Engineer: The target is bacterial deoxyuridine 5'-triphosphate nucleotidohydrolase.

Target sequence: MKVKIKKLHPDAIIPKYHTQGAAGFDFCALENSIILAGKIGLIKTGLSVSMEEGYELQIRPRSGLALKHCVSVLNSPGTIDSDYRGEIMIILINHSDVDFVISAGDRIAQGVINKIYQAEFIEVEELECTTRGSGGFGSSGIK

Starting minibinder: RHLTPEERRELMARYQRASFNTKLFMVVDALESLGRYAAAERFEEQIGETGTAEEAQAVGDAAMLRIVSN

Modelled complex:
């Protein structure tokens, strides 16, 4: 699928998939900043996107930041709807007791494009019974 | 510049429908679109002083109310 992407600032970096078959691409920080120990940072990317209806952009943490620095995306996965045209920003949380320094161009989050479906909810009084039911092993018993 | 009454209603309606992530983005976008760059920086600093999603959303909600009240 095609995602239109606009640089809102000349220093913004267009993301790339770094490996064949990669599920996500990296967003880069537009500018220098510091996320204080235990606090939230709102990090600009300098980018906006346009997607077809029926898709979302998810913002996910980079595992390296999470493992090595205890820095994650606060509301992960962060959903960006297909009709949002403003600047994409990354909301990071620093769970450590040390300030985290961000330099312009640092890879700070992973983006993933997902197809979404809207459900038609049909209210019922009863649901169908299954072998899993409420207990997982249901009526099939103990073995 | 200032928002028209219609722009105020439309912005607040979009904000109320928006996800948590998008709400914070909308505050920055709105302030910068109105040329209020110092206010956008203050908002970003205020967010930088929060440590929970609830605190950050409260800062965002207050900021959006100020935007649509001016």
């Amino acid at each position: 699928m095609k995602v239109k992407i606009k640089k809102l600032h000349p220093d913004a970096i267009i993301p790339k998939y770094h490996t064949q078959g990669a599920a996500g691409f990296d967003f880069c920080a537009l500018e220098n900043s510091i996320i204080l120990a235990g606090k939230i940072g709102l990090i600009k990317t300098g980018l906006s996107v346009s997607m077809e209806e029926g898709y979302e952009l998810q913002i996910r943490p980079r595992s390296g930041l999470a493992l090595k620095h205890c820095v994650s995306v606060l509301n992960s996965p962060g959903t960006i709807d297909s009709d949002y045209r403003g600047e994409i920003m990354i909301i990071l949380i620093n769970h450590s007791d040390v300030d985290f320094v961000i330099s312009a161009g640092d890879r700070i989050a992973q983006g993933v494009i997902n197809k979404i479906y809207q459900a038609e909810f049909i209210e019922v009084e009863e649901l169908e019974c299954t072998t899993r039911g409420s207990g997982g092993f249901g009526s099939s018993g103990i073995k | 510049r200032h928002l028209t009454p219609e722009e105020r209603r439309e912005l607040m309606a979009r904000y109320q429908r928006a996800s948590f992530n998008t709400k914070l983005f909308m505050v920055v976008d709105a302030l910068e679109s109105l040329g209020r760059y110092a206010a956008a920086e203050r908002f970003e600093e205020q967010i930088g002083e929060t440590g929970t999603a609830e605190e950050a959303q409260a800062v965002g909600d207050a900021a959006m109310l100020r935007i649509v009240s001016n």

Analyst: Every structure and every effect on binding here is computed, not measured.

Engineer: Binder L24 in helix 2 rests against target I91, and E49 in helix 3 grazes target K39. What's the verdict on L24F/E49D?

Analyst: Unfavourable, with much weaker predicted binding. The mutant has no reliable placement on the target. The ring may crowd the interface, but either change could be responsible.

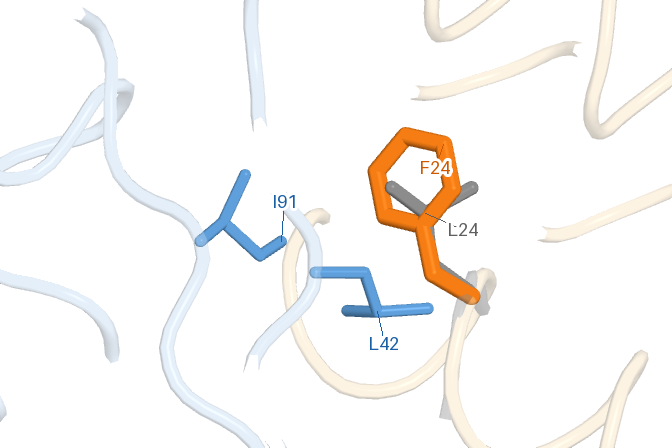
L24F near target L42 and I91, with the old side chain gray, the new one orange and target residues blue. In every panel, a dashed line is a polar contact in that particular model; the text follows the consensus of the predictions, so the two can differ.

Engineer: Binder loop residue T52 just brushes target I40. Any binding benefit from T52S?

Analyst: No predicted benefit, no harm, so T52 stays. Serine keeps that slight contact, suggesting threonine's methyl adds little.

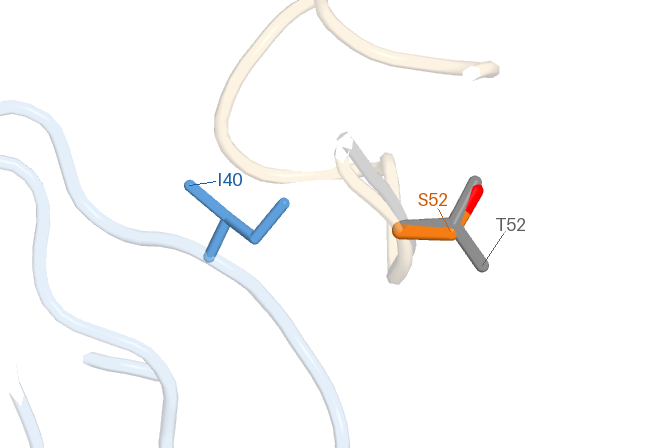
T52S beside target I40.

Engineer: In helix 2, binder E32 forms a salt bridge with target K44 near the like-charged E87. Is E32R neutral for binding?

Analyst: Yes, neutral as modelled, and it isn't kept. Arginine pairs with target E87 but sits near K44, apparently trading one attraction and repulsion for another. Binder S19 also loses its hydrogen bond to the target T79 backbone.

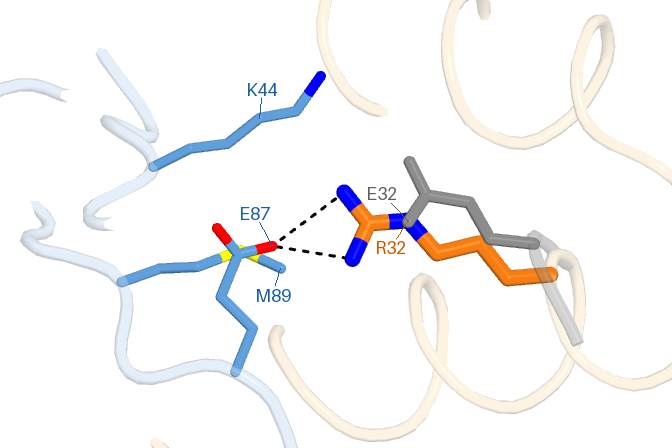
E32R with target K44, E87 and M89.

Engineer: Binder F20 in helix 2 lies against target L74, N75 and I91. What's the verdict on F20H?

Analyst: Neutral. Predicted binding is about the same, and F20 stays. Histidine makes no lasting contact, and binder S19 and L24 lose theirs, so the contacts don't explain this tolerance.

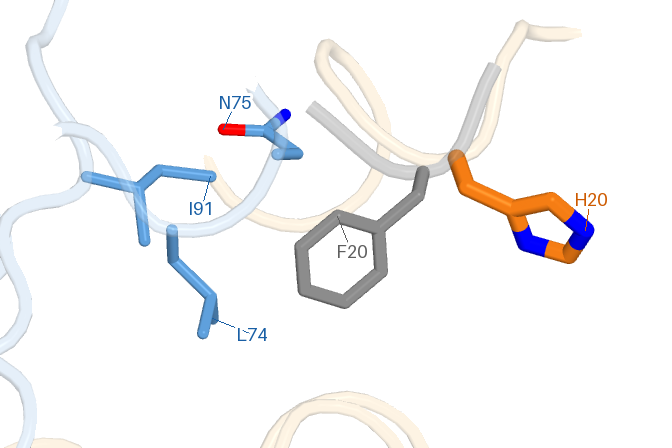
F20H with target L74, N75 and I91.

Engineer: Next door, binder N21 contacts target G78 and I91. Any benefit from N21Q?

Analyst: Yes, a predicted benefit, and this becomes the parent sequence. Glutamine keeps both contacts and hydrogen-bonds to target N75 and the T79 backbone. Its extra methylene probably brings the amide within reach, outweighing contacts lost by binder S19, T22 and L24.

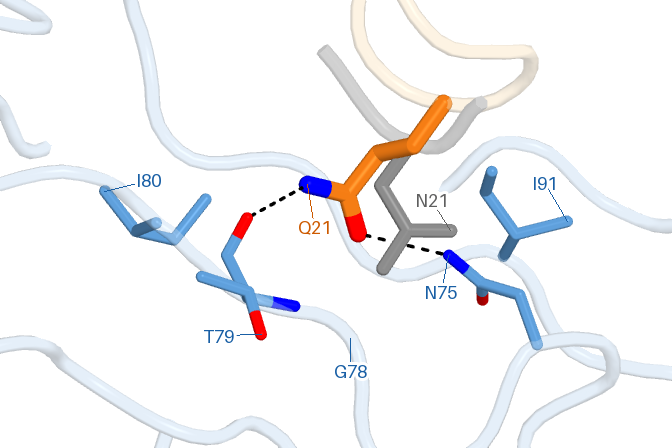
N21Q among target N75, G78, T79 and I91.

Engineer: Binder F25 in helix 2 nestles among target L42, I80, Y84, M89 and I91, while A53 in helix 4 grazes target I40 and L74. Is F25N/A53M neutral?

Analyst: No, it's predicted to be detrimental. N25 retains only target Y84 and M89, adding a hydrogen bond to the M89 backbone, and M53 meets target L74 and N75. Lost hydrophobic packing at 25 may outweigh these gains, though the two effects aren't separated.

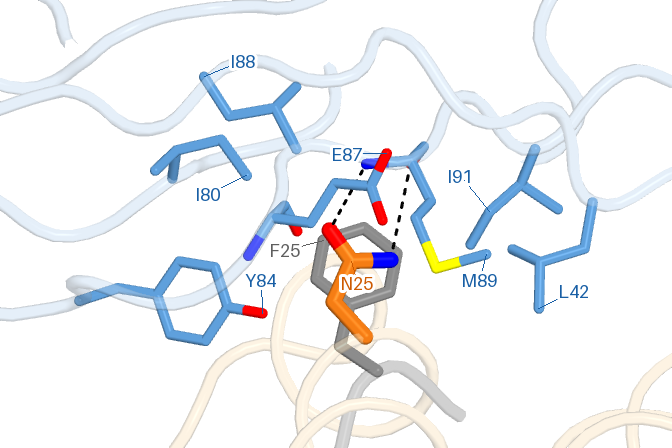
F25N among target L42, I80, Y84, M89 and I91.

Engineer: Binder G48 in helix 3 lightly touches target L36, K39 and I40. What's the verdict on G48Y?

Analyst: Strongly unfavourable in the prediction, with no convincing bound arrangement. Glycine probably permits a close approach that leaves no room for a ring.

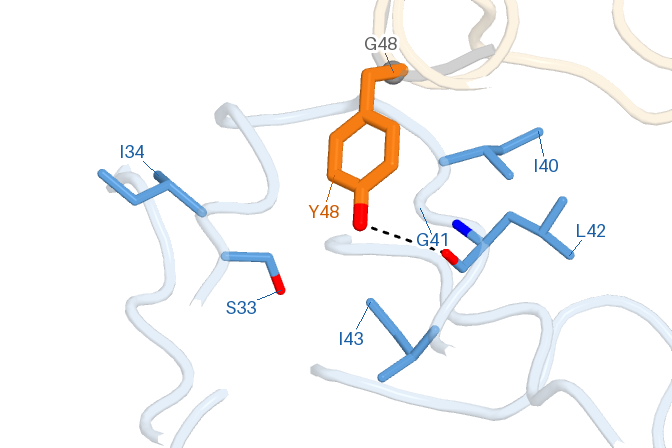
G48Y near target I34, I40, G41 and L42.

Engineer: Binder loop residue T50 shares a backbone-to-backbone hydrogen bond with target I40. Any benefit from T50Y?

Analyst: None. It's a predicted liability. The bond survives and binder I47 gains packing against target I40, so the contacts leave the decline unexplained.

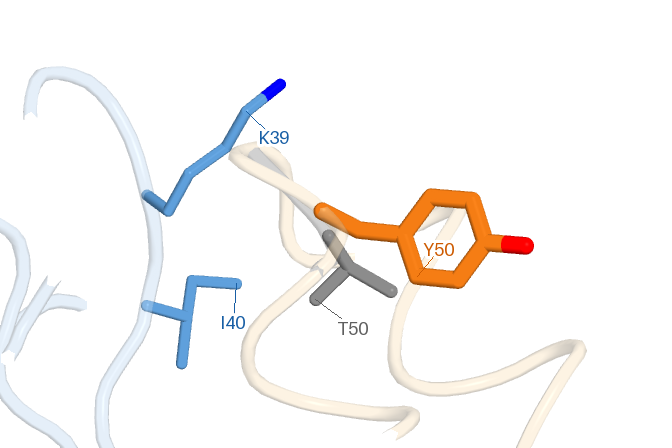
T50Y beside target K39 and I40.

Engineer: Binder D29 in helix 2 hydrogen-bonds to target Y84. Is D29R neutral for binding?

Analyst: No, it's computed to be highly detrimental, and the binder's placement becomes uncertain. A long, positive side chain may fit poorly where a short acid accepts a hydrogen bond.

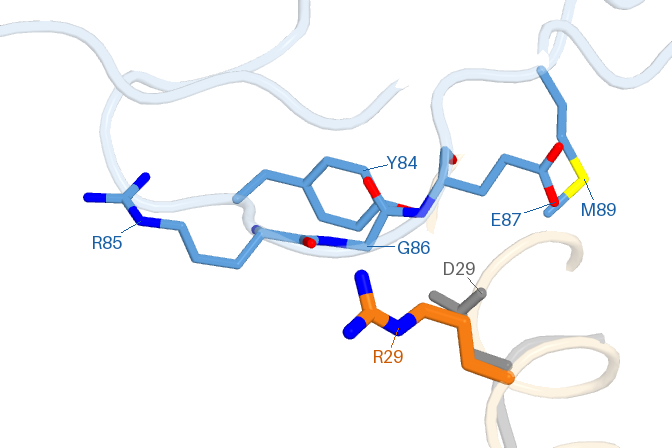
D29R overlaid on the parent's pose, near target Y84, R85 and E87.

Engineer: What's the verdict on F25V, replacing the binder ring that contacts target L42, I80, Y84, M89 and I91?

Analyst: Unfavourable, with far weaker binding expected. No dependable complex emerges. Short, branched valine probably can't fill this hydrophobic patch, and it suits helices less well.

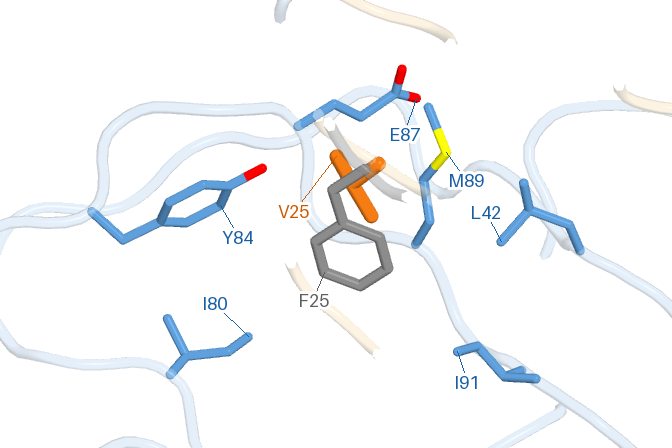
F25V among target L42, I80, Y84, M89 and I91.

Engineer: Binder Q21 hydrogen-bonds to target N75 and the T79 backbone, and touches G78 and I91. Any benefit from Q21R?

Analyst: None. It's a large predicted liability, without a trustworthy binding position. Arginine is longer, charged and lacks the amide's acceptor oxygen, any of which could upset the fit.

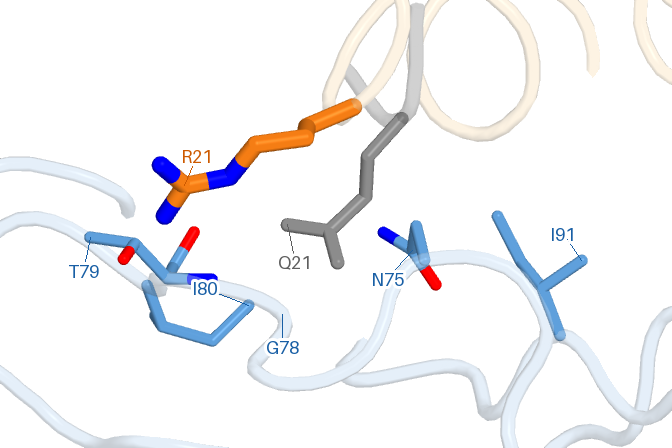
Q21R overlaid on the parent's pose, near target N75, T79 and I91.

Engineer: Back at binder F25, against target L42, I80, Y84, M89 and I91, is F25M neutral?

Analyst: No, it's predicted to be beneficial, and it joins N21Q in the parent sequence. Methionine contacts target I80, Y84, I88 and M89. Binder Q21 moves its backbone hydrogen bond from target T79 to M89, binder T22 and L24 gain target Y84 and L42 respectively, and binder D29 loses its hydrogen bond. A flexible hydrophobic chain may let the helix settle more snugly.

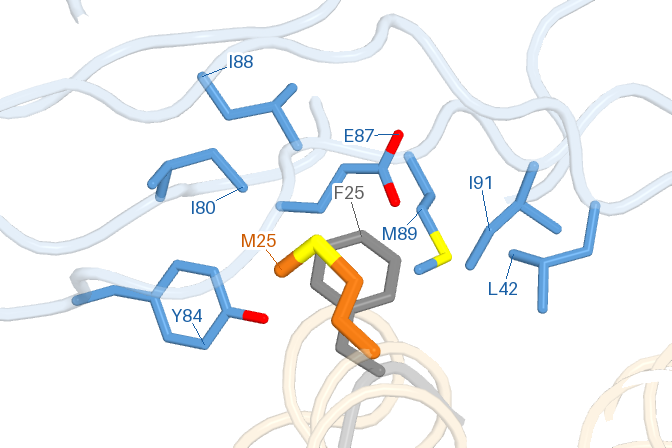
F25M among target I80, Y84, I88 and M89.

Engineer: Binder M25 now occupies that patch. In helix 3, binder E44 pairs with target K44 near the like-charged target E31. What's the verdict on M25L/E44D?

Analyst: Unfavourable, with much weaker modelled binding. Leucine trades target I80 for I91, while aspartate loses the salt bridge and merely skims target L42. Shorter reach at either position could be the cause.

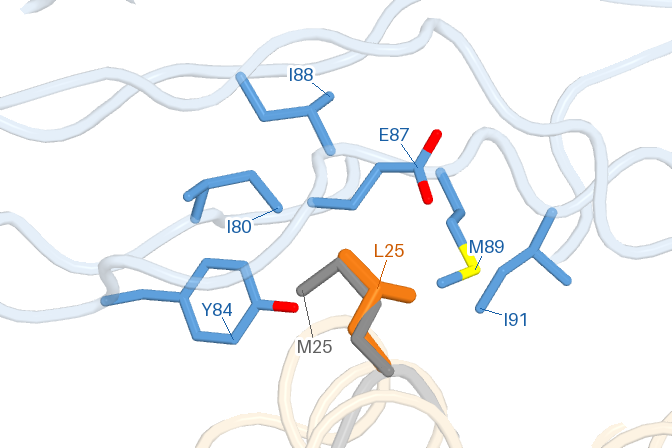
M25L among target I80, Y84, I88, M89 and I91.

Engineer: Binder M25 touches target I80, Y84, I88 and M89, and V28, a helical turn along, also meets M89. Any benefit from M25D/V28L?

Analyst: None. Predicted binding falls sharply, and the complex is ill-defined. Burying a charge among hydrophobic residues is a likely cost, although the larger leucine may contribute.

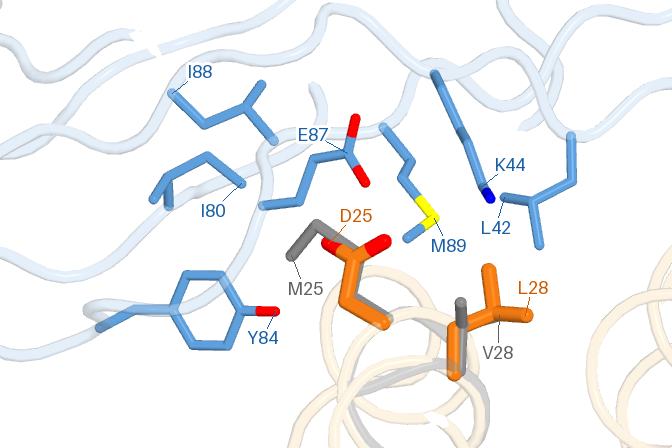
M25D/V28L near target I80, Y84, I88 and M89.

Engineer: Binder loop residue S19 grazes target T79. Binder Q21 hydrogen-bonds to target N75 and the M89 backbone, and lies against I80 and I91. Is S19T/Q21F neutral?

Analyst: No, it's expected to be very detrimental. T19 has no stable contact. F21 touches target I59, N75, G78, I80 and I91 but loses both hydrogen bonds. Extra packing may not replace those bonds, though S19T could share the blame.

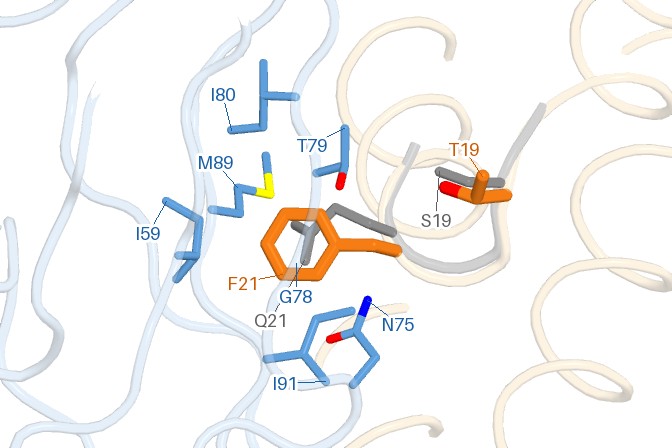
S19T/Q21F near target I59, N75, T79, I80 and I91.

Engineer: Binder D29 now only brushes target Y84 and G86, while binder E44 bridges to target K44 near E31. What's the verdict on D29Q/E44K?

Analyst: Neutral. Computed binding hardly moves, so neither is kept. Q29 grazes target G86. The new lysine pairs with target E31 but lies against the like-charged target K44, so the charge effects may cancel. Binder F43 and I47 gain packing without a net benefit.

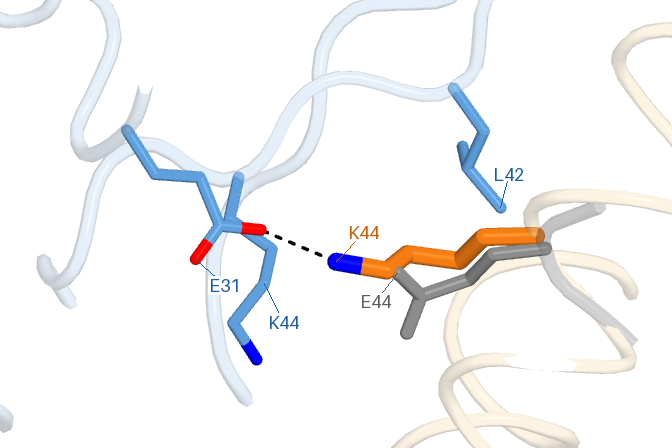
Binder E44K with target E31, L42 and K44.

Engineer: Binder T50 still makes its backbone bond to target I40. Any benefit from T50Y now that the parent sequence carries M25?

Analyst: None. Here the predicted liability is large. Again the bond persists and binder I47 gains target I40. Tyrosine may suit the loop's shape poorly, but the contacts don't show why.

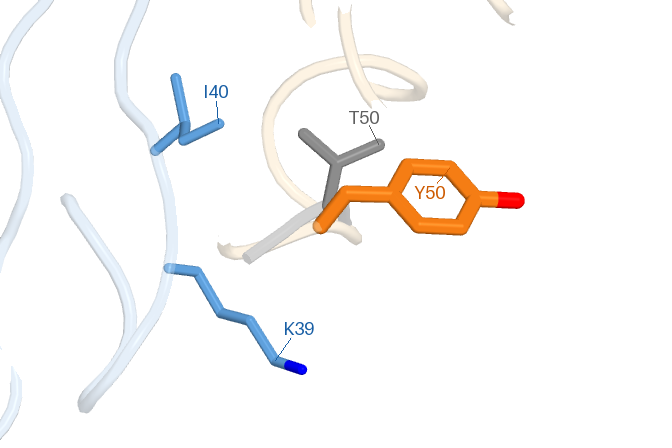
T50Y with target K39 and I40.

Engineer: At that same backbone link to target I40, is T50W neutral?

Analyst: No, it's severely detrimental in the prediction, with no credible docked position. Together with tyrosine, this suggests the loop accommodates bulky aromatics badly.

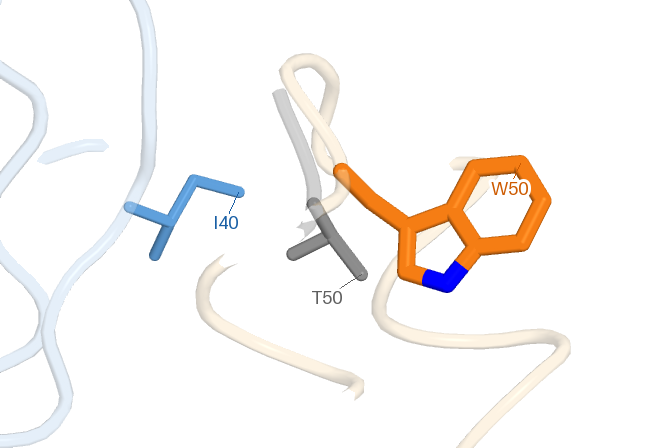
T50W beside target I40.

Engineer: Binder E44 still pairs with target K44 near E31, and binder A53 skims target I40 and L74. What's the verdict on E44I/A53R?

Analyst: Favourable: predicted binding improves, and both changes are kept. I44 only grazes target L42 and K44, and R53 only grazes target I40 and L74. However, binder F43 now presses against target L42, and I47 against target I40 and L42. Closer helix 3 packing and relief from repulsion by target E31 may help, but neither change can be credited alone.

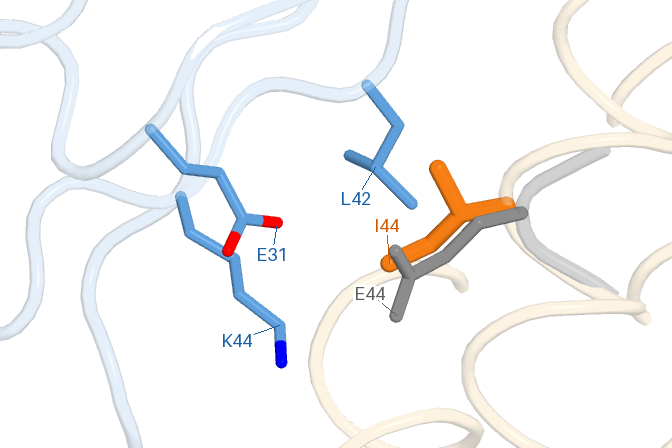
Binder E44I with target E31, L42 and K44.

Engineer: Which design is best overall?

Analyst: The N21Q/F25M/E44I/A53R mutant, with a confidently modelled interface and far better predicted binding than the start.

Final sequence: RHLTPEERRELMARYQRASFQTKLMMVVDALESLGRYAAAERFIEQIGETGTREEAQAVGDAAMLRIVSN

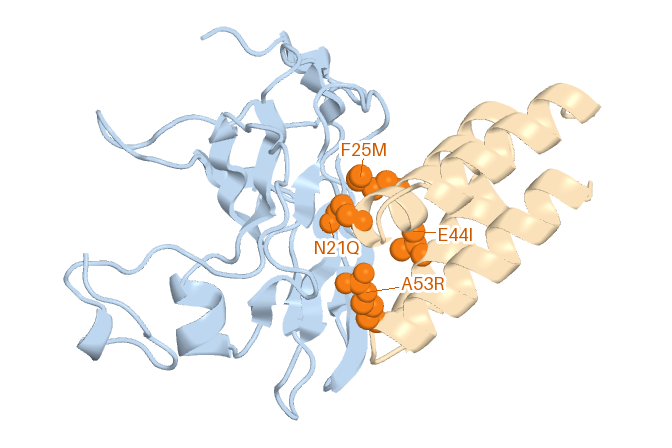
The final complex, with the target pale blue, the binder pale orange and side chains that differ from the start as orange spheres.

Engineer: What does this target want from a binder?

Analyst: The predictions favour an interface centred on binder positions 21 and 25 in helix 2. Glutamine at 21 reaches target N75 and nearby backbone with its amide. Methionine at 25 supplies a long, flexible hydrophobic chain for target I80, Y84, I88 and M89, with phenylalanine second best. Binder F20, T22, L24 and V28 pack around them, although 20 tolerates histidine.

In helix 3, binder F43 and I47 cover target L42 and I40, and the following loop bonds to the I40 backbone through T50. Isoleucine at 44 is favoured together with arginine at 53. Mutants reversing the charge at binder 32 or 44 gain nothing, probably because the target presents both charges nearby.

The predictions argue against arginine at 21 or 29, valine at 25, tyrosine in place of G48 and large aromatics at 50. Phenylalanine at 21 or 24, and leucine or polar residues at 25, also look unfavourable, but that evidence comes only from paired changes.